# Nanobody variants against Arabidopsis LPXK

The target is the probable mitochondrial tetraacyldisaccharide 4'-kinase (LPXK) of Arabidopsis thaliana.

Target sequence: IASSLYGVALQIRRSLYRYSLLQKHRLPVPVISVGNLSWGGNGKTPMVEYISQFLVDSGLTPLILTRGYAGGDEVKMLERHLRGGPVKIGVGANRAATAALFLDKYGCVDSSSLRSFFDLHERAQVWTISEKIGCIILDDGMQHWSLSRDLEIVMLNGLNPWGNGHLMPHGPLREPLLALERADVAVVHHVDLITKQSLRDIENMIQGFKKSIPIFYSKMVPKYLFDVKNARSHVALEALRCASVLCVSAIGSADAFVKSIEMTGAHYVDRLDFSDHHLFEAEDVETMSRRAKGLEHKSNCKPIIVVTEKDYDRDPEILKCLDSYTVLVLCSELQITPILETDVDSFNYTLMKALAAKFYVSS

Starting nanobody, numbered sequentially along the chain: QVQLVESGGGVVQPGRSLRLSCAASGFTFEDYAMAWYRQAPGKQRELVAFISSGSMRINYADSVKGRFTISRDNSKNTMYLQMNSLKPEDTAVYYCARVKLYESSGTYRVFDYWGQGTQVTVSS

None of these binders has been made or tested; all structures and outcomes are computed predictions.

## p.Leu101Ala/p.Tyr102Phe

Would we expect p.Leu101Ala/p.Tyr102Phe to bind less well than the starting nanobody? Yes, far weaker binding is predicted, so the start remains the current lead.

In CDR3, binder Leu101 rests against the target's helical Thr98, Leu101 and Phe102, while binder Tyr102 touches target Val91 and pairs with its backbone. The mutant has no reliable placement. Alanine may leave the hydrophobic patch underfilled, but we cannot separate that from losing the tyrosine hydroxyl.

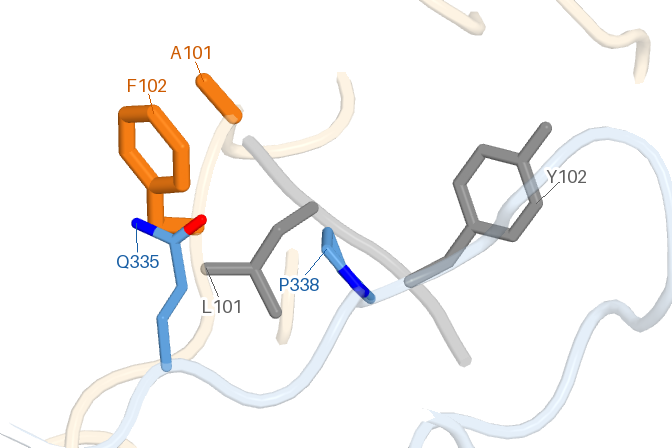
The p.Leu101Ala/p.Tyr102Phe sites, with the old binder overlaid on the new pose, old side chains gray, new ones orange, and target Gln335 and Pro338 blue. In every panel, a dashed line is a polar contact in that particular model; the text goes by what most predictions agree on, which may be fewer bonds.

## p.Glu30Ser/p.Leu101Val

Stronger or weaker: which fits p.Glu30Ser/p.Leu101Val? Stronger, by prediction, and this design becomes the current lead.

In CDR1, Ser30 gives up the glutamate's contact with target Tyr69. Binder Val101 still meets target Thr98, Leu101 and Phe102. Compact, branched valine may fit that helix more comfortably, although either mutation could be responsible.

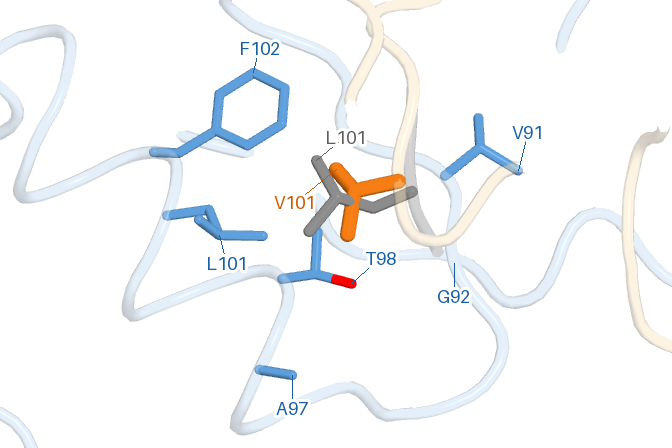
The p.Leu101Val site with target Val91, Thr98, Leu101 and Phe102.

## p.Ser30Glu/p.Val101Asn

Does p.Ser30Glu/p.Val101Asn gain affinity? No, predicted affinity falls sharply, and neither mutation is kept.

No convincing complex emerges. The starting nanobody docks with Glu30, so suspicion falls on binder Asn101, which would press a polar amide against a largely hydrophobic patch.

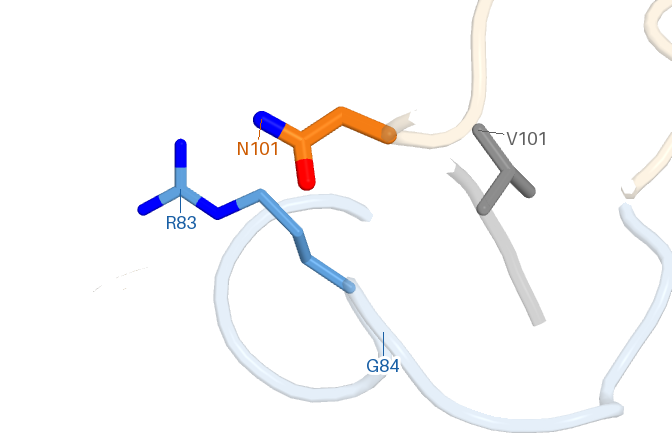
The p.Val101Asn site with target Arg83 and Gly84, the old binder overlaid on the new pose.

## p.Ser30Glu/p.Glu103Met

Should we anticipate poorer binding from p.Ser30Glu/p.Glu103Met? Yes, much poorer binding is anticipated, and the current lead stands.

Glu103 in CDR3 lies against target Phe102 and Tyr106 and hydrogen-bonds to the latter. Methionine could supply packing but is a poor hydrogen-bond partner. That may be why this design finds no dependable position, though binder residue 30 changes too.

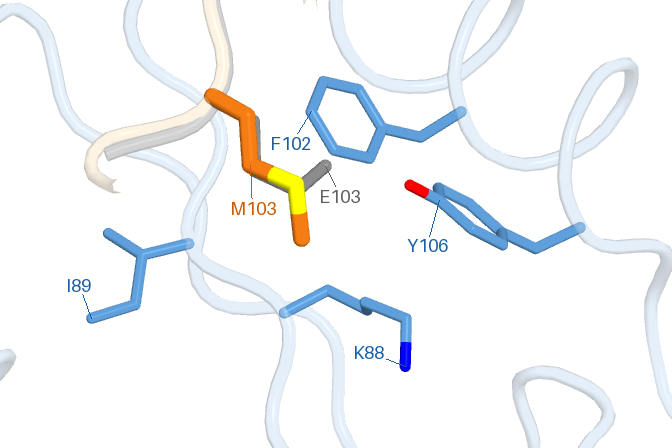
The p.Glu103Met site with target Lys88, Ile89, Phe102 and Tyr106.

## p.Thr107Lys

Is p.Thr107Lys an affinity-raising mutation? Yes, computed affinity improves slightly, and we carry it forward.

Both threonine and lysine at this CDR3 position merely graze target Tyr106, so the contacts do not explain the small gain.

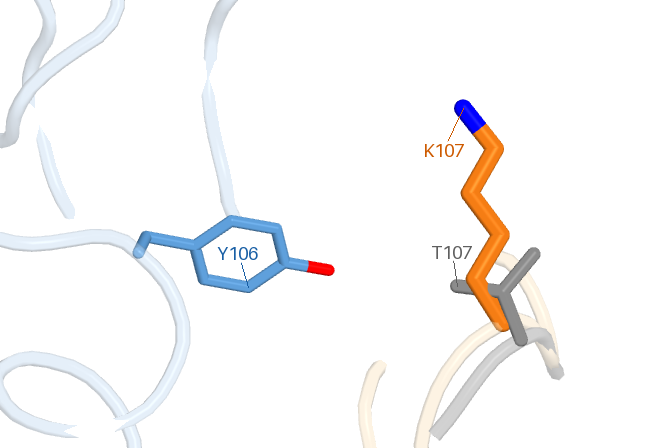
The p.Thr107Lys site with target Tyr106.

## p.Gly54Gln/p.Ser104Val/p.Tyr108Val

Which word would you pick for p.Gly54Gln/p.Ser104Val/p.Tyr108Val, stronger or weaker? Weaker, by a wide predicted margin, so we set it aside.

In the current lead, CDR2's Gly54 brushes target Gly71. In CDR3, Ser104 pairs backbones with target Ile89, and Tyr108 covers target Leu101, Phe102 and Lys105. The mutant cannot be placed with confidence. Glutamine might crowd its loop, or Val108 might cover too little helix, but no single cause is isolated.

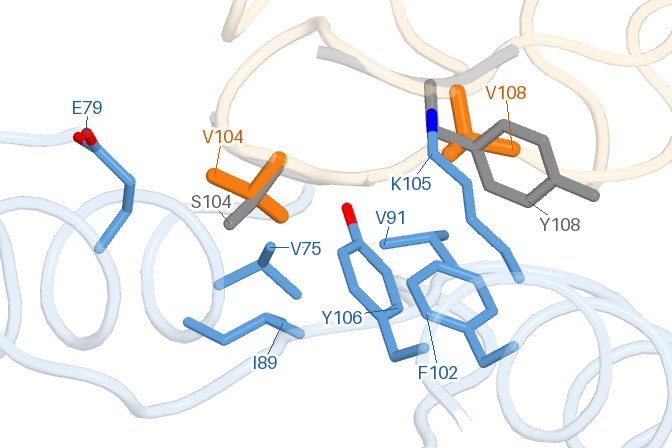
The p.Ser104Val/p.Tyr108Val sites with target Val75, Glu79, Ile89, Phe102 and Lys105.

## p.Met56Asp/p.Tyr108Ile

Would you expect p.Met56Asp/p.Tyr108Ile to bind less well than the current lead? Yes, modelled binding is far weaker, and the pair is dropped.

Met56 in CDR2 touches target Gly71, Asp73, Leu279 and Arg314, and its backbone hydrogen-bonds to target Lys76; aspartate only rests against that lysine. Binder Ile108 loses the tyrosine's contact with target Leu101, and binder Lys100 lets go of it too. Positive charges also approach each other: binder Arg57 nears target Arg83, and binder Lys107 nears target Lys88. Lost packing and repulsion plausibly outweigh a new hydrogen bond from binder Ser53 to the backbone of target Gly68.

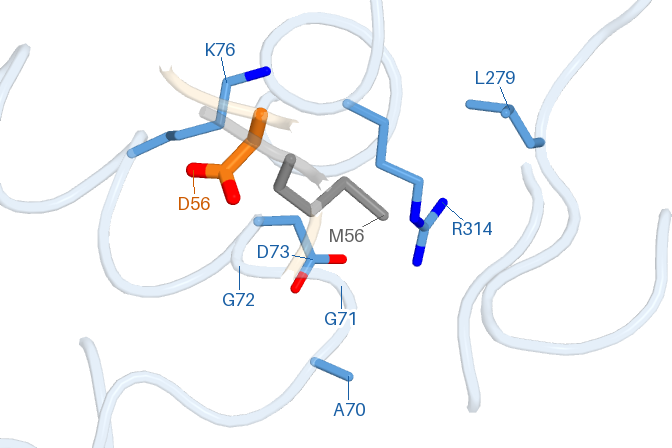
The p.Met56Asp site with target Gly71, Asp73, Lys76, Leu279 and Arg314.

## p.Met56Asp/p.Tyr102Trp/p.Ser104Thr

Does p.Met56Asp/p.Tyr102Trp/p.Ser104Thr raise affinity? Yes, predicted affinity improves, making this the current lead.

Binder Asp56 contacts target Gly71 and Lys76 and keeps the backbone hydrogen bond to the lysine, whose charge may suit it. Binder Trp102 and Thr104 preserve the packing and backbone pairing with target strand residues Val91 and Ile89, respectively. Threonine, a methyl group larger than serine, also reaches target Glu79, and binder Tyr108 gains a hydrogen bond to the backbone of target Leu101.

We cannot divide the credit. Still, Asp56 is tolerated here, which points toward Ile108 as the previous design's difficulty.

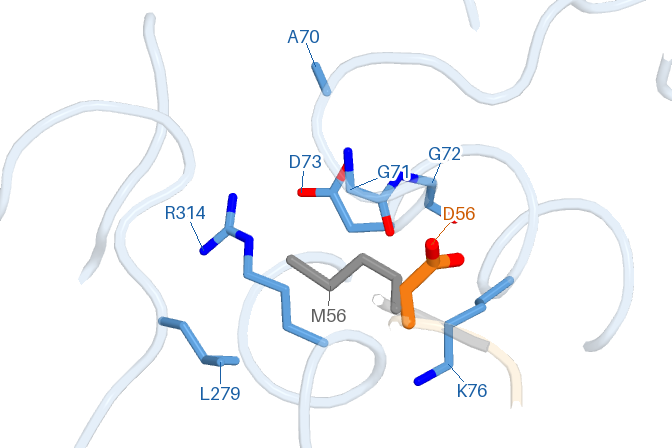
The p.Met56Asp site with target Gly71, Asp73, Lys76, Leu279 and Arg314.

## p.Arg57Phe

Is binding stronger or weaker with p.Arg57Phe? Neither; it is predicted to be about equal, so arginine stays.

Arg57 in CDR2 forms a salt bridge with target Glu79 in the starting design but has no lasting partner in the current lead. Phenylalanine settles against the target's helical Val75, Lys76 and Glu79, yet these added contacts bring no clear benefit.

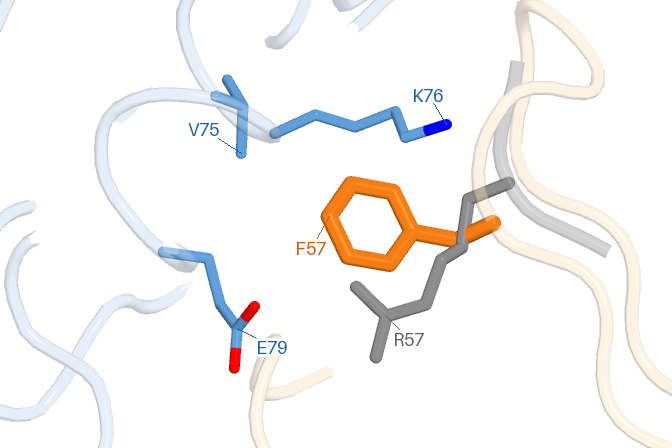
The p.Arg57Phe site with target Val75, Lys76 and Glu79.

## p.Glu103Gly

Should p.Glu103Gly bind less well than the current lead? Yes, a large loss is predicted, and we keep glutamate.

Glycine removes the side chain that meets target Phe102 and hydrogen-bonds to target Tyr106, and no trustworthy binding geometry remains. This time binder position 103 changes alone, so the loss belongs to it. Missing contacts are a likely cause, perhaps compounded by a floppier CDR3.

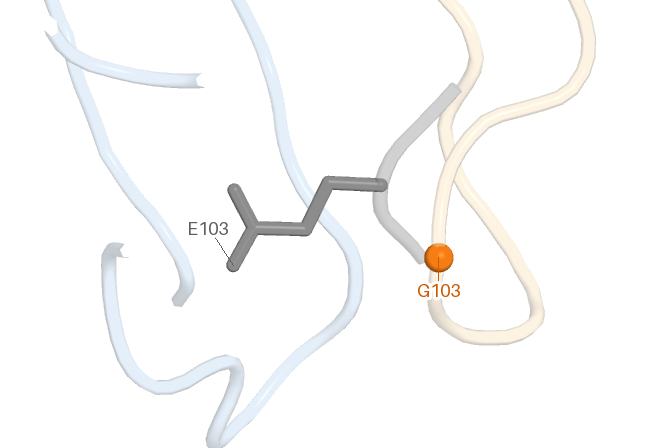
The p.Glu103Gly site, with the old binder overlaid on the new pose.

## p.Lys107Ile

Do we gain affinity with p.Lys107Ile? No, computed affinity is essentially unchanged, and lysine stays.

Isoleucine, like lysine, only skims target Tyr106. Elsewhere, binder Arg57 picks up target Lys76 while binder Tyr108 loses its packing against target Leu101. Position 107 seems too peripheral for its chemistry to matter much.

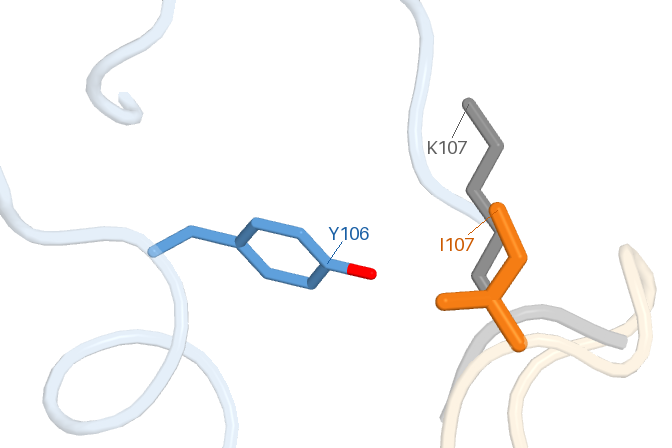
The p.Lys107Ile site with target Tyr106.

## p.Arg57Tyr

What is your call on p.Arg57Tyr, stronger or weaker? Neither; modelled binding is about level, and the current lead holds.

Tyrosine leans on target Val75 and Lys76. Binder Ser30 now touches target Tyr69, and binder Asp56 hydrogen-bonds to the backbone of target Asp73. However, binder Thr104 leaves target Glu79, and binder Val110 leaves target Leu101. These gains and losses may cancel.

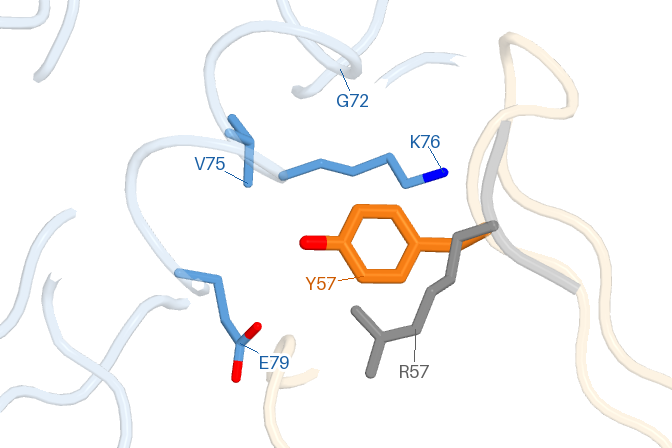
The p.Arg57Tyr site with target Gly72, Val75, Lys76 and Glu79.

## p.Arg57Trp

Would we anticipate weaker binding from p.Arg57Trp? No, better binding is predicted, and tryptophan joins the current lead.

Where arginine has no settled contact, tryptophan lies across target Val75, Lys76 and Glu79. Phenylalanine reaches the same residues without a gain, so the list of partners cannot be the whole explanation. The larger indole may cover the valine and the aliphatic stems of the charged residues more fully than a single ring does.

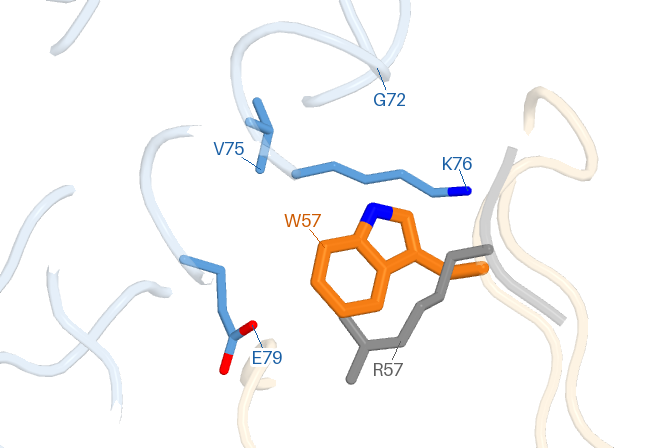
The p.Arg57Trp site with target Gly72, Val75, Lys76 and Glu79.

## p.Tyr32Met/p.Thr104Val

Does p.Tyr32Met/p.Thr104Val improve affinity? No, predicted affinity hardly moves, and neither mutation is adopted.

In CDR1, Met32 loses the tyrosine's contact with target Ala93, and binder Asp31 loses its salt bridge to target Arg67. Binder Val104, similar in shape to threonine, keeps the contacts with target Glu79 and Ile89, including the backbone bond. The threonine hydroxyl therefore looks dispensable.

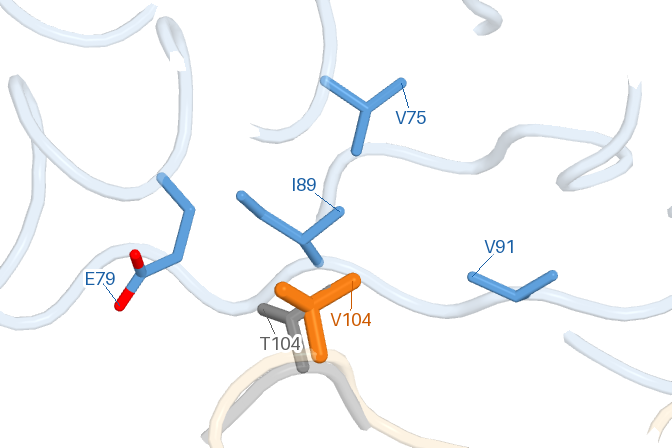
The p.Thr104Val site with target Val75, Glu79, Ile89 and Val91.

## p.Tyr108Gln

Stronger or weaker for p.Tyr108Gln? Weaker, the prediction says, so tyrosine remains.

Binder Tyr108 spans target Leu101, Phe102 and Lys105 and hydrogen-bonds to that leucine's backbone. Glutamine retains only the lysine contact. Binder Ser30 and Asp31 gain hydrogen bonds to target Tyr69, with Asp31 also packing there, but these apparently cannot replace the ring and its hydroxyl.

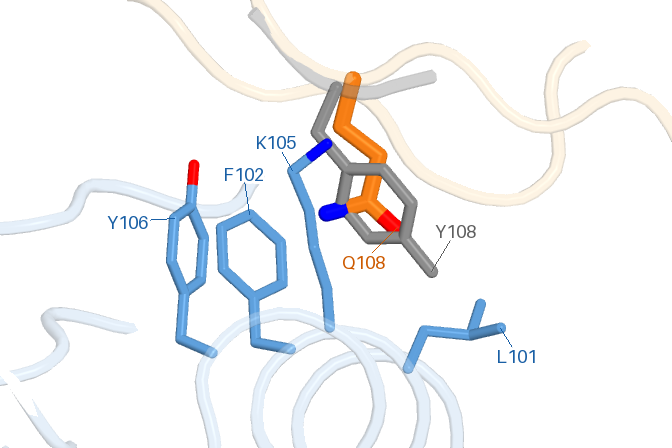
The p.Tyr108Gln site with target Leu101, Phe102, Lys105 and Tyr106.

## p.Ser53Phe/p.Thr104Ile

Is there affinity to gain from p.Ser53Phe/p.Thr104Ile? No, it is computed to stay about the same, and the current lead is retained.

In CDR2, Ser53 scarcely reaches target Gly68, whereas phenylalanine contacts target Gly68, Tyr69 and Val91. Binder Ile104 adds target Val75 and Val91 to threonine's partners. Meanwhile, binder Asp31 loses its salt bridge to target Arg67, and binder Val101 loses target Phe102. The extra bulk may simply trade some contacts for others.

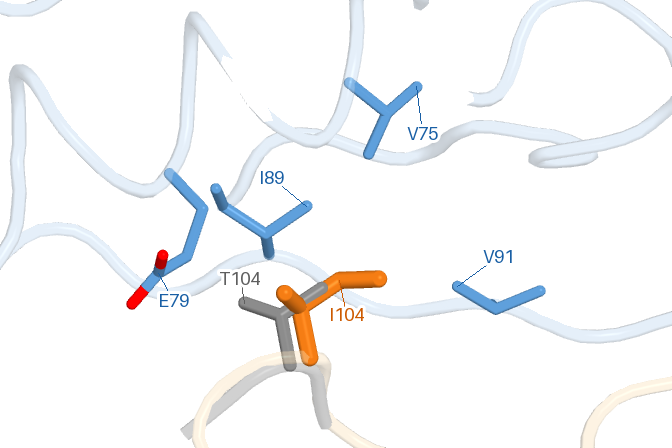
The p.Thr104Ile site with target Val75, Glu79, Ile89 and Val91.

## The resulting nanobody

The best design overall carries p.Glu30Ser/p.Met56Asp/p.Arg57Trp/p.Leu101Val/p.Tyr102Trp/p.Ser104Thr/p.Thr107Lys. It is predicted to bind far better than the start, with a confidently modelled interface.

Its sequence: QVQLVESGGGVVQPGRSLRLSCAASGFTFSDYAMAWYRQAPGKQRELVAFISSGSDWINYADSVKGRFTISRDNSKNTMYLQMNSLKPEDTAVYYCARVKVWETSGKYRVFDYWGQGTQVTVSS

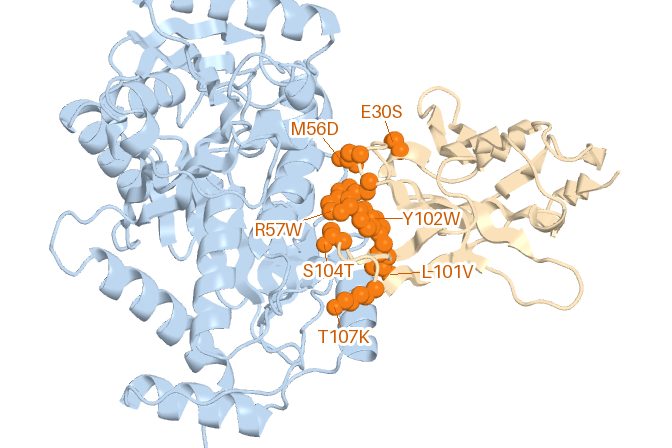
The whole final complex, with the target pale blue, the binder pale orange and side chains that differ from the start as orange spheres.

## What does LPXK want from a binder?

The predictions favor a CDR3 that engages both a strand and a helix. Binder residues 102 and 104 pair backbones with target Val91 and Ile89, with a large aromatic favored at 102 and threonine, valine or isoleucine accommodated at 104. Against the target helix spanning Thr98 to Tyr106, they favor compact, hydrophobic Val101, hydrogen-bonding Glu103 and aromatic Tyr108 on the binder, supported by its Lys100 and Val110.

In CDR2, they favor Trp57 over target Val75, Lys76 and Glu79, beside a residue 56 whose backbone bonds to that lysine. Binder position 107 is permissive, and the CDR1 contacts appear negotiable.

The predictions argue against glycine at binder position 103 and glutamine at 108. Less certainly, since other mutations accompany them, they also disfavor alanine or asparagine at 101, methionine at 103, and valine or isoleucine at 108.